Edits to a minibinder against a Flavobacterium DUF4468 protein

The target is a DUF4468 domain-containing protein from Flavobacterium.

Target sequence: MKKLLLFLVLYSCNAVTAQIKMELSPSGFNSVEGMMPNAPLVNLIETAKGWAYNYNKKSVDVYDITANSLKIDGVKENGFYYLNRGQKYVFKIKYTLAVLFGEKTYKVTFTINEILGKDDKPQQSTLADYFTSEGKIKEDYTEMRPSLEYTASQIVGNFMEKIARSN

Starting binder: SSPAEERERREIRALLARTRRELGDKTAREVERAMAFVEFQIESARQDGLTGSSLGRHVRAAYAELQEILAEAKRRDAQ

Folding the sequences together gives this model.
């Protein structure tokens, strides 16, 4: 039945946003790259800032801005979930998008800074705590990996689609 | 949630409840997990501000796919 869950994840990504497949490891997500659009760097920086404020509304910070880079701190209310003994546990994440525009490509790095549980209680766990020493998701957290990969894919994919349309 | 989305959700949950006696426990749990993930995706899209026909098409497609998964699981379990 893992094939059915994987199929749904891939199908849903194709139906909602650009095809970005973020893969989670115990150390987090690797950077992804996109083709530089035909637009001046100043316009790309302004587009990225505009995306941040429009996408995140209230819980956003844009900082470390240079001529060709920036960082965006945001919040996702439904970051991931897992099921345990018939109960659903949903977690908020605080994240950073680090964006670096190069000559032919740009790079996006999605980092999870904080995991928040019920009533915004900080979790004292890290991403690695959800994995066995062999790098597999622990049995009690089966849904965490695909749901967090979905969330990361939606955020990064939405950002990169906005950049691709920049003038 | 929209009224149409809530009706579809209720219909799928009612269908699962009626067929749970016919599914093995492992298969039923896998279908319920797939349903939970579809609901998570829909809520995530709503929180991201997706609206209108784009969200509506996604909701309908997601629930239609879930109905097909349930029907397939029921066929396999009945063999």
């Amino acid at each position: 039945m893992k094939k059915l869950l994987l199929f749904l994840v891939l199908y849903s990504c194709n139906a909602v946003t650009a095809q970005i497949k973020m893969e989670l490891s115990p150390s987090g997500f690797n950077s992804v790259e996109g083709m530089m659009p035909n637009a001046p760097l100043v316009n790309l920086i302004e587009t990225a800032k505009g995306w941040a404020y429009n996408y995140n509304k209230k819980s956003v910070d844009v900082y470390d801005i240079t001529a060709n880079s920036l960082k965006i701190d945001g919040v996702k209310e439904n970051g991931f979930y897992y099921l345990n003994r018939g109960q659903k546990y949903v977690f908020k994440i605080k994240y950073t998008l680090a964006v670096l525009f190069g000559e032919k490509t740009y790079k996006v790095t999605f980092t999870i800074n904080e995991i928040l549980g019920k009533d915004d209680k900080p979790q004292q766990s890290t991403l690695a705590d959800y994995f066995t020493s062999e790098g597999k998701i622990k049995e009690d957290y089966t849904e965490m990996r695909p749901s967090l990969e979905y969330t990361a894919s939606q955020i990064v994919g939405n950002f990169m689609e906005k950049i691709a349309r920049s003038n | 949630s929209s009224p149409a989305e809530e009706r579809e959700r209720r219909e799928i949950r009612a269908l699962l409840a009626r067929t749970r006696r016919e599914l093995g426990d492992k298969t039923a749990r896998e279908v319920e997990r797939a349903m939970a993930f579809v609901e998570f995706q829909i809520e995530s899209a709503r929180q991201d501000g997706l609206t209108g026909s784009s969200l509506g098409r996604h909701v309908r497609a997601a629930y239609a796919e879930l109905q097909e998964i349930l029907a397939e699981a029921k066929r396999r379990d009945a063999q």

All structures and effects described here came from prediction rather than measurement, and real binding may differ.

The first mutant changed the binder's threonine 27 to glutamate and glutamate 43 to alanine. It was expected to bind about as well as the starting design, which was kept. Thr27, in a loop, had only grazed the target's Met1, and Glu27 made no steady contact. Position 43, in helix 2, just brushed the target's Asn78 with either side chain, so neither edit removed a substantial contact.

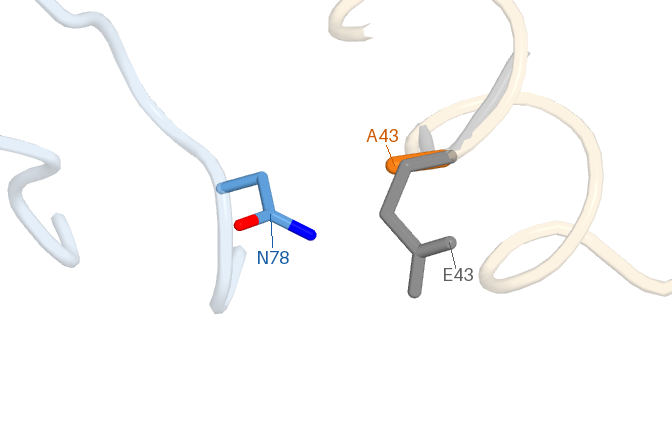
Glutamate 43 to alanine near the target's Asn78, with the old side chain gray, the new one orange and target residues blue. Dashes in these pictures mark polar contacts in a single prediction; some don't hold up in repeat predictions, and the text doesn't count them.

Changing threonine 19 to leucine left the predicted binding about the same, and the edit was not kept. Neither side chain at this helix 1 position held a contact with the target, so the extra hydrophobic bulk apparently had nothing there to cover.

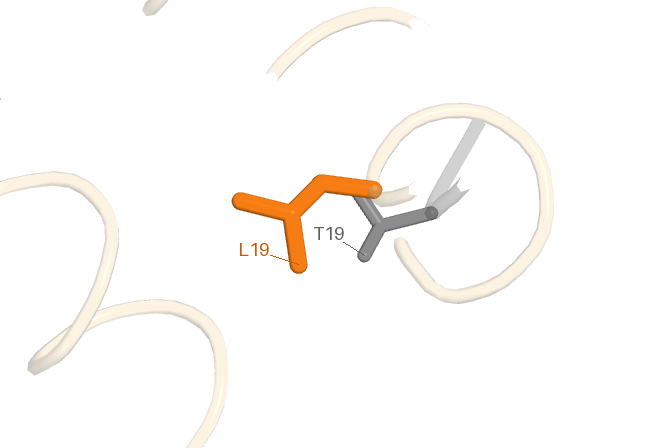
Threonine 19 to leucine, with no target residue close enough to draw.

A mutant with glycine 24 to serine and histidine 58 to lysine was expected to be a stronger binder, and it became the best design so far. Loop position 24 was out of contact before and after. In helix 3, His58 had rested against the target's Ala15 and Val16, whereas Lys58 had no steady partner in the shifted pose. The contacts did not explain the gain, and neither edit could be credited alone.

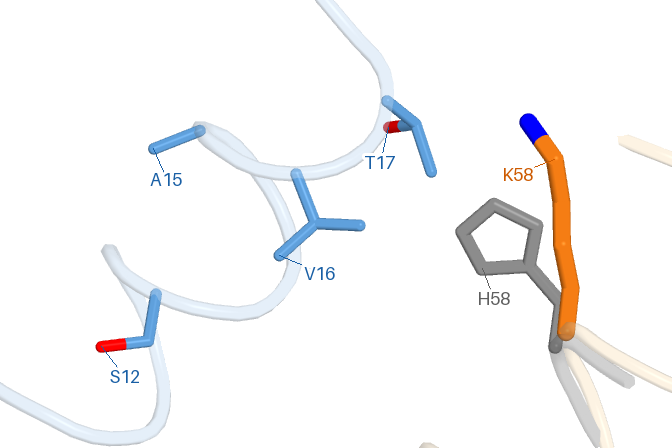
Histidine 58 to lysine, with the target's Ser12, Ala15, Val16 and Thr17.

Threonine 19 to leucine was then paired with glutamine 41 to methionine. The mutant was expected to roughly match the best design so far and was set aside. Leu19 again had no partner. In helix 2, Gln41 had leaned on the target's Tyr150, and Met41 kept that contact while reaching the target's Cys13 as the pose moved. Methionine suits such nonpolar neighbours, but no advantage followed.

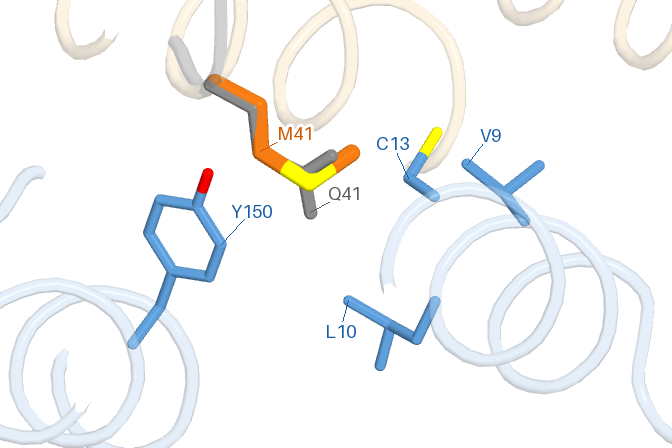
Glutamine 41 to methionine, with the target's Val9, Leu10, Cys13 and Tyr150.

Lysine 26 to tyrosine, glutamate 30 to aspartate, phenylalanine 37 to isoleucine and isoleucine 69 to valine together gave a mutant expected to be a weaker binder, which was dropped. In helix 2, Phe37 had lain against the target's Leu10, Tyr81, Pro146, Ser147 and Tyr150. Ile37 kept the backbone hydrogen bond to Tyr81 but none of the packing, and the binder's Ala36, Ser44 and Asp48 also lost contacts as the pose changed.

The binder's new Tyr26 packed against the target's Lys2, Leu5 and Leu6 and hydrogen bonded to the backbone there, while positions 30 and 69 had at most glancing contacts. A short, branched isoleucine cannot cover the same surface as a flat ring, so position 37 was a plausible cause, though it was not isolated.

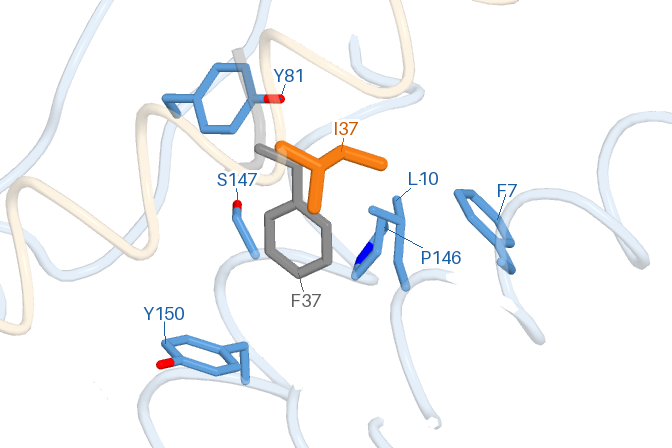
Phenylalanine 37 to isoleucine, with target residues including Leu10, Tyr81, Pro146, Ser147 and Tyr150.

Threonine 19 to leucine came up alone again and was expected to bind much like the best design so far, so it was not adopted. Even with Ser24 and Lys58 in the binder, the position had no steady target contact.

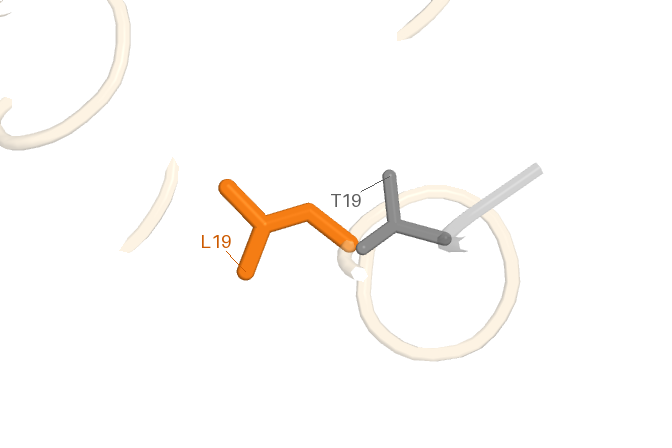
Threonine 19 to leucine, with no target residue within drawing range.

With glutamine 67 to arginine, the next mutant was expected to be a stronger binder and took over as the best design so far. This single edit in helix 3 accounted for the gain, yet neither side chain made a steady contact with the target. Arginine adds positive charge and sits well in helices, so an indirect effect on the binder's fold was possible, but the contacts offered no explanation.

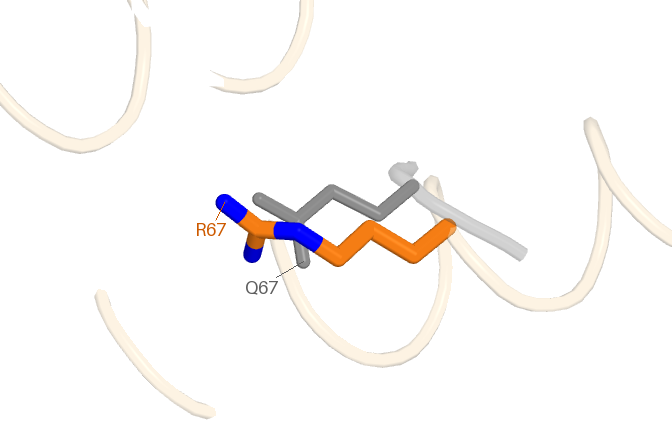
Glutamine 67 to arginine, with no target residue near enough to show.

On this new background, threonine 19 to leucine made no real difference to the expected binding and was left out. The pose moved, but Leu19, like Thr19, found no lasting partner on the target.

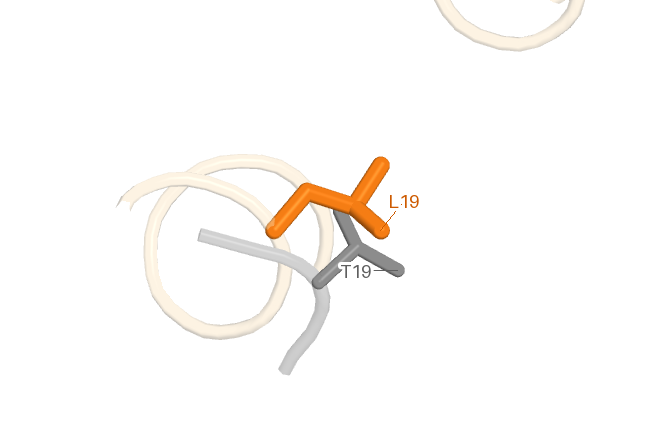
Threonine 19 to leucine, shown without target residues because none lay close enough.

Glutamine 41 to methionine by itself was expected to give a binder of similar strength, and the best design so far stood. Met41 retained the packing on the target's Tyr150 and added Asn14, while the shifted pose brought the binder's Ile69 against the target's Leu6 and Leu10. Extra contact with this N-terminal stretch again brought no predicted benefit.

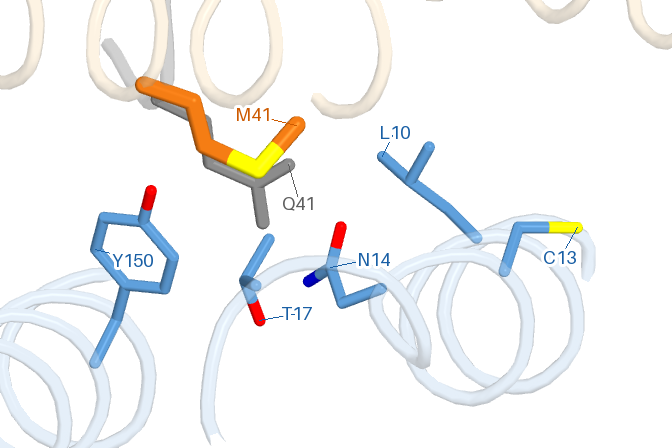
Glutamine 41 to methionine, with the target's Leu10, Cys13, Asn14, Thr17 and Tyr150.

A weaker binder was expected from glutamate 30 to tryptophan, and that mutant was discarded. Neither residue at this helix 2 position held a target contact, although the pose shifted. Trading a charged, soluble side chain for a large ring with no partner may have unsettled the binder, but no lost contact accounted for the result.

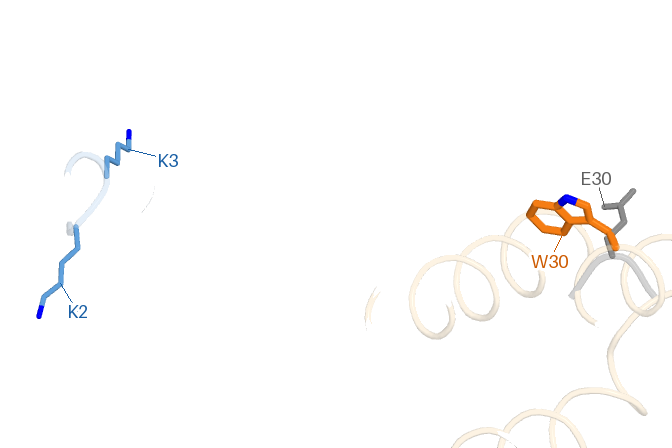
Glutamate 30 to tryptophan, with the target's Lys2 and Lys3.

Phenylalanine 37 to isoleucine returned, this time with glutamate 65 to threonine. The mutant was expected to be a much weaker binder and was rejected. It could not be placed on the target with confidence, so its contacts were unknown. Glu65, in helix 3, had only skimmed the target's Ser12, whereas Phe37 had covered the target's Tyr81, Pro146, Ser147 and Tyr150. Loss of the ring was again the likelier cause, though threonine's poor fit to helices could have contributed.

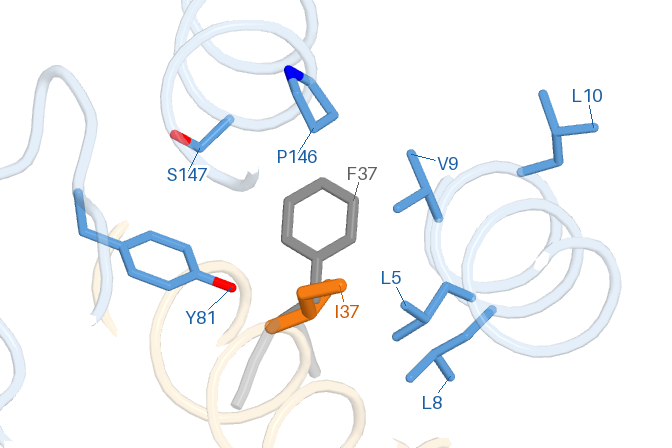
Phenylalanine 37 to isoleucine, with target residues including Leu10, Tyr81, Pro146 and Ser147.

Serine 44 to tyrosine with aspartate 77 to methionine was expected to bind about as strongly as the best design so far, and neither edit was retained. In helix 2, Ser44 had hydrogen bonded to the target's Lys76. Tyr44 bonded to the target's Tyr55 instead and laid its ring against Lys76, Tyr150, Thr151 and Gln154. Met77, in helix 3, just reached the target's Met1. There was evidently room for a ring at 44, but its packing may only have offset the bond it gave up.

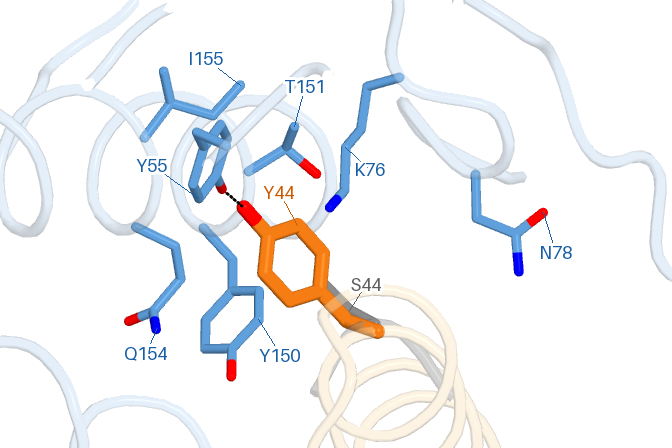
Serine 44 to tyrosine, with target residues including Tyr55, Lys76, Tyr150, Thr151 and Gln154.

Another mutant combined threonine 19 to leucine, alanine 28 to serine, glutamine 41 to methionine and aspartate 77 to glutamate. It was expected to be a stronger binder, and all four edits passed into the new best design so far. Positions 19, 28 and 77 had no steady target contact, and Met41 packed on the target's Tyr150 as glutamine had.

The differences lay elsewhere. In the shifted pose, the binder's Arg33 packed on the target's Leu83, its Glu39 formed a salt bridge with the target's Lys88, and its Phe37 left the target's Tyr150. This reseating of helix 2 may have helped. Leu19 and Met41 had been neutral alone and together, so Ser28, Glu77 or the combination could have been responsible.

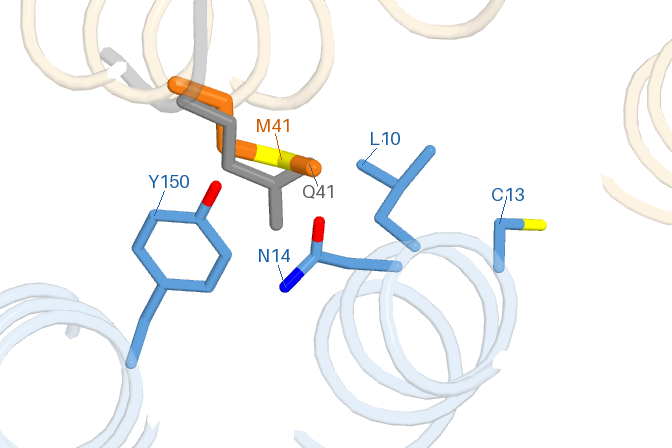
Glutamine 41 to methionine, with the target's Leu10, Cys13, Asn14 and Tyr150.

Alanine 34 to serine was expected to yield neither a stronger nor a weaker binder and was not carried forward. Both small side chains at this helix 2 position lacked a steady target contact, leaving the added hydroxyl without a partner across the interface.

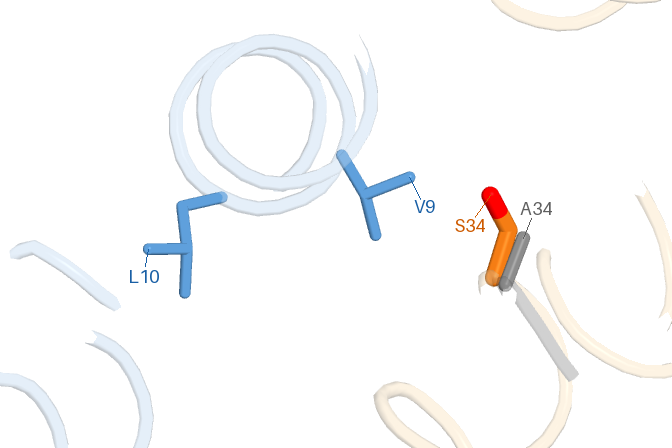
Alanine 34 to serine, with the target's Val9 and Leu10.

Reverting leucine 19 to threonine while changing lysine 58 to phenylalanine gave what was expected to be a far weaker binder, so both edits were dropped. Position 19 stayed out of contact. Lys58 had by then settled against the target's Val16, but Phe58 packed on the target's Leu5 in an altered pose. The binder's Phe37 regained the target's Tyr150, while its Gln47 lost a hydrogen bond to the backbone of the target's Asn78. Since position 19 had mattered little before, Phe58 was the stronger suspect, perhaps because its ring favored a different hydrophobic partner.

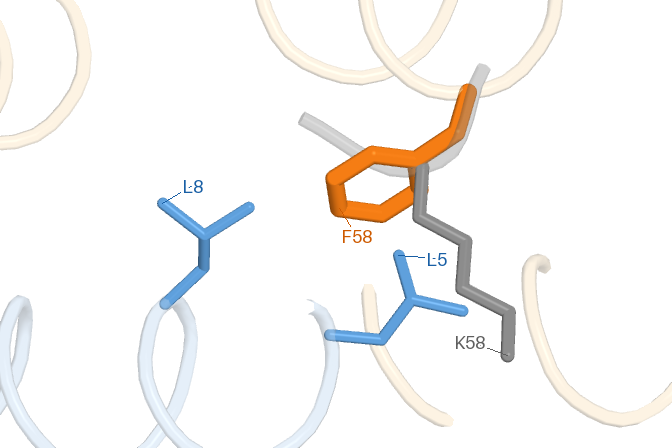
Lysine 58 to phenylalanine, with the old binder laid onto the new pose and the target's Leu5 and Leu8 drawn.

The mutant carrying arginine 18 to alanine, phenylalanine 37 to asparagine, phenylalanine 40 to alanine and aspartate 48 to leucine was expected to be a much weaker binder and was not kept. No reliable pose emerged. Arg18, in helix 1, had only brushed the target's Ser12, but the other residues were central to helix 2's grip. Besides Phe37 and its broad packing, Phe40 had covered the target's Asn78 through Tyr81, Ser147 and Tyr150. Asp48 had hydrogen bonded to the target's Tyr55 and formed a salt bridge with its Lys76. Removing both rings and the charge probably left too little to anchor the helix, though the individual costs could not be separated.

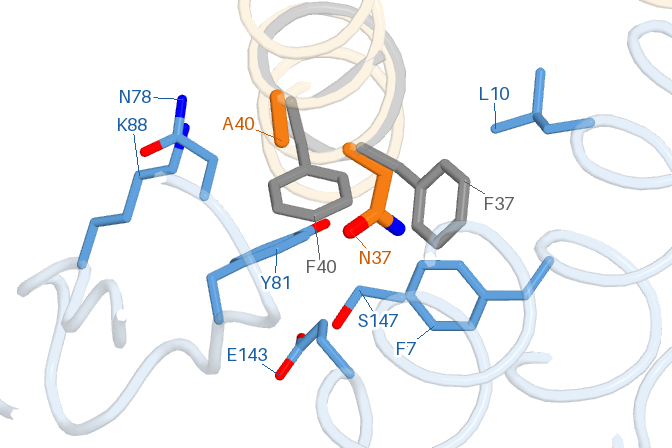
Phenylalanine 37 to asparagine and phenylalanine 40 to alanine, laid onto the earlier design's pose, with target residues including Leu10, Asn78, Tyr81 and Ser147.

Expected binding hardly moved with alanine 34 to aspartate, and the best design so far was unchanged. Asp34 merely grazed the target's Leu4, where alanine had made no steady contact. Like the serine result, this suggested a peripheral position that tolerated small polar residues.

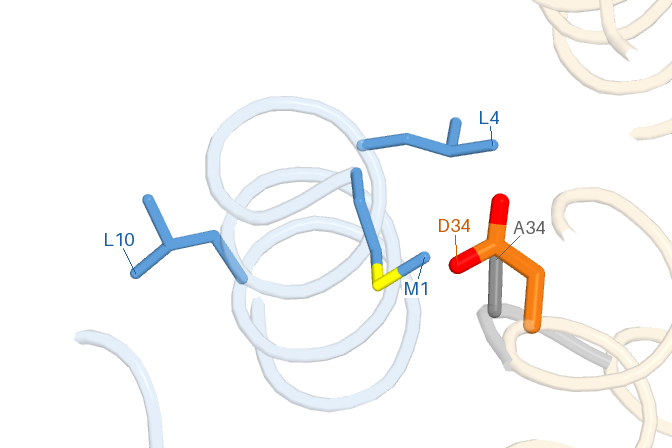
Alanine 34 to aspartate, with the target's Met1, Leu4 and Leu10.

Leucine 23 to phenylalanine together with aspartate 48 to glutamate was expected to make a far weaker binder, and the mutant was rejected. Position 23, in helix 1, had no steady target contact either way. Glu48 still packed on the target's Tyr55 but lost both the hydrogen bond to it and the salt bridge with the target's Lys76, and the pose shifted. The charge was unchanged, so the extra methylene may have put the carboxylate out of position. Phe23 could also have disturbed the binder's own packing.

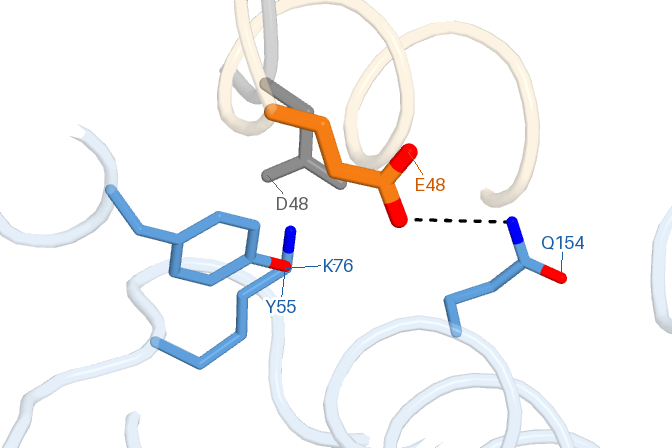
Aspartate 48 to glutamate, with the target's Tyr55, Lys76 and Gln154.

The best design overall carried Leu19, Ser24, Ser28, Met41, Lys58, Arg67 and Glu77. It had a confidently predicted interface and was expected to be a much stronger binder than the starting design.

Final binder: SSPAEERERREIRALLARLRRELSDKTSREVERAMAFVEFMIESARQDGLTGSSLGRKVRAAYAELREILAEAKRREAQ

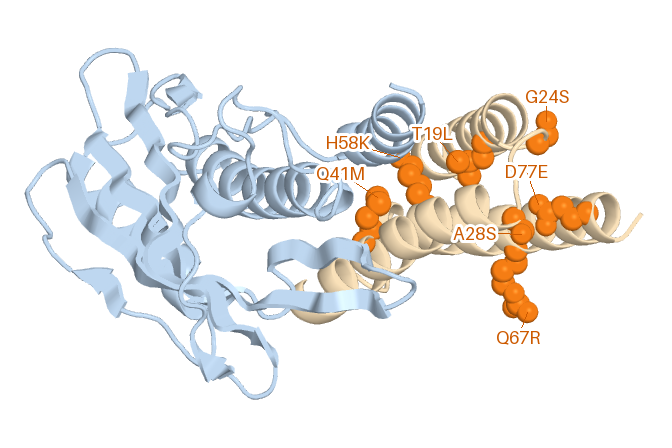
The whole final complex, with the target pale blue, the binder pale orange and side chains that differ from the start as orange spheres.

The predictions favored an interface carried by the binder's helix 2, with phenylalanines at 37 and 40 covering the target surface around Tyr81, Pro146, Ser147 and Tyr150. They also favored a short acid at 48, placed to reach the target's Tyr55 and Lys76. Every mutant that replaced one of these residues was expected to be weaker, although each included other edits.

Around that core, the favored design had the binder's Arg33 and Glu39 paired with the target's Glu143 and Lys88, a small Ala36 against the target's Tyr81 and Leu83, and Ser44 and Gln47 hydrogen bonding to the target's Lys76 and Asn78 backbone. Binder position 41 accepted glutamine or methionine, 44 had room for tyrosine, and 34 tolerated small polar residues.

The predictions argued against shrinking the rings, lengthening or neutralizing Asp48, and placing tryptophan at 30 or, less certainly, phenylalanine at 23 or 58. Added packing on the target's hydrophobic N-terminal stretch was no reliable route to improvement. The predicted gains came with the helix 2 anchors left intact and with edits mostly outside the main contacts.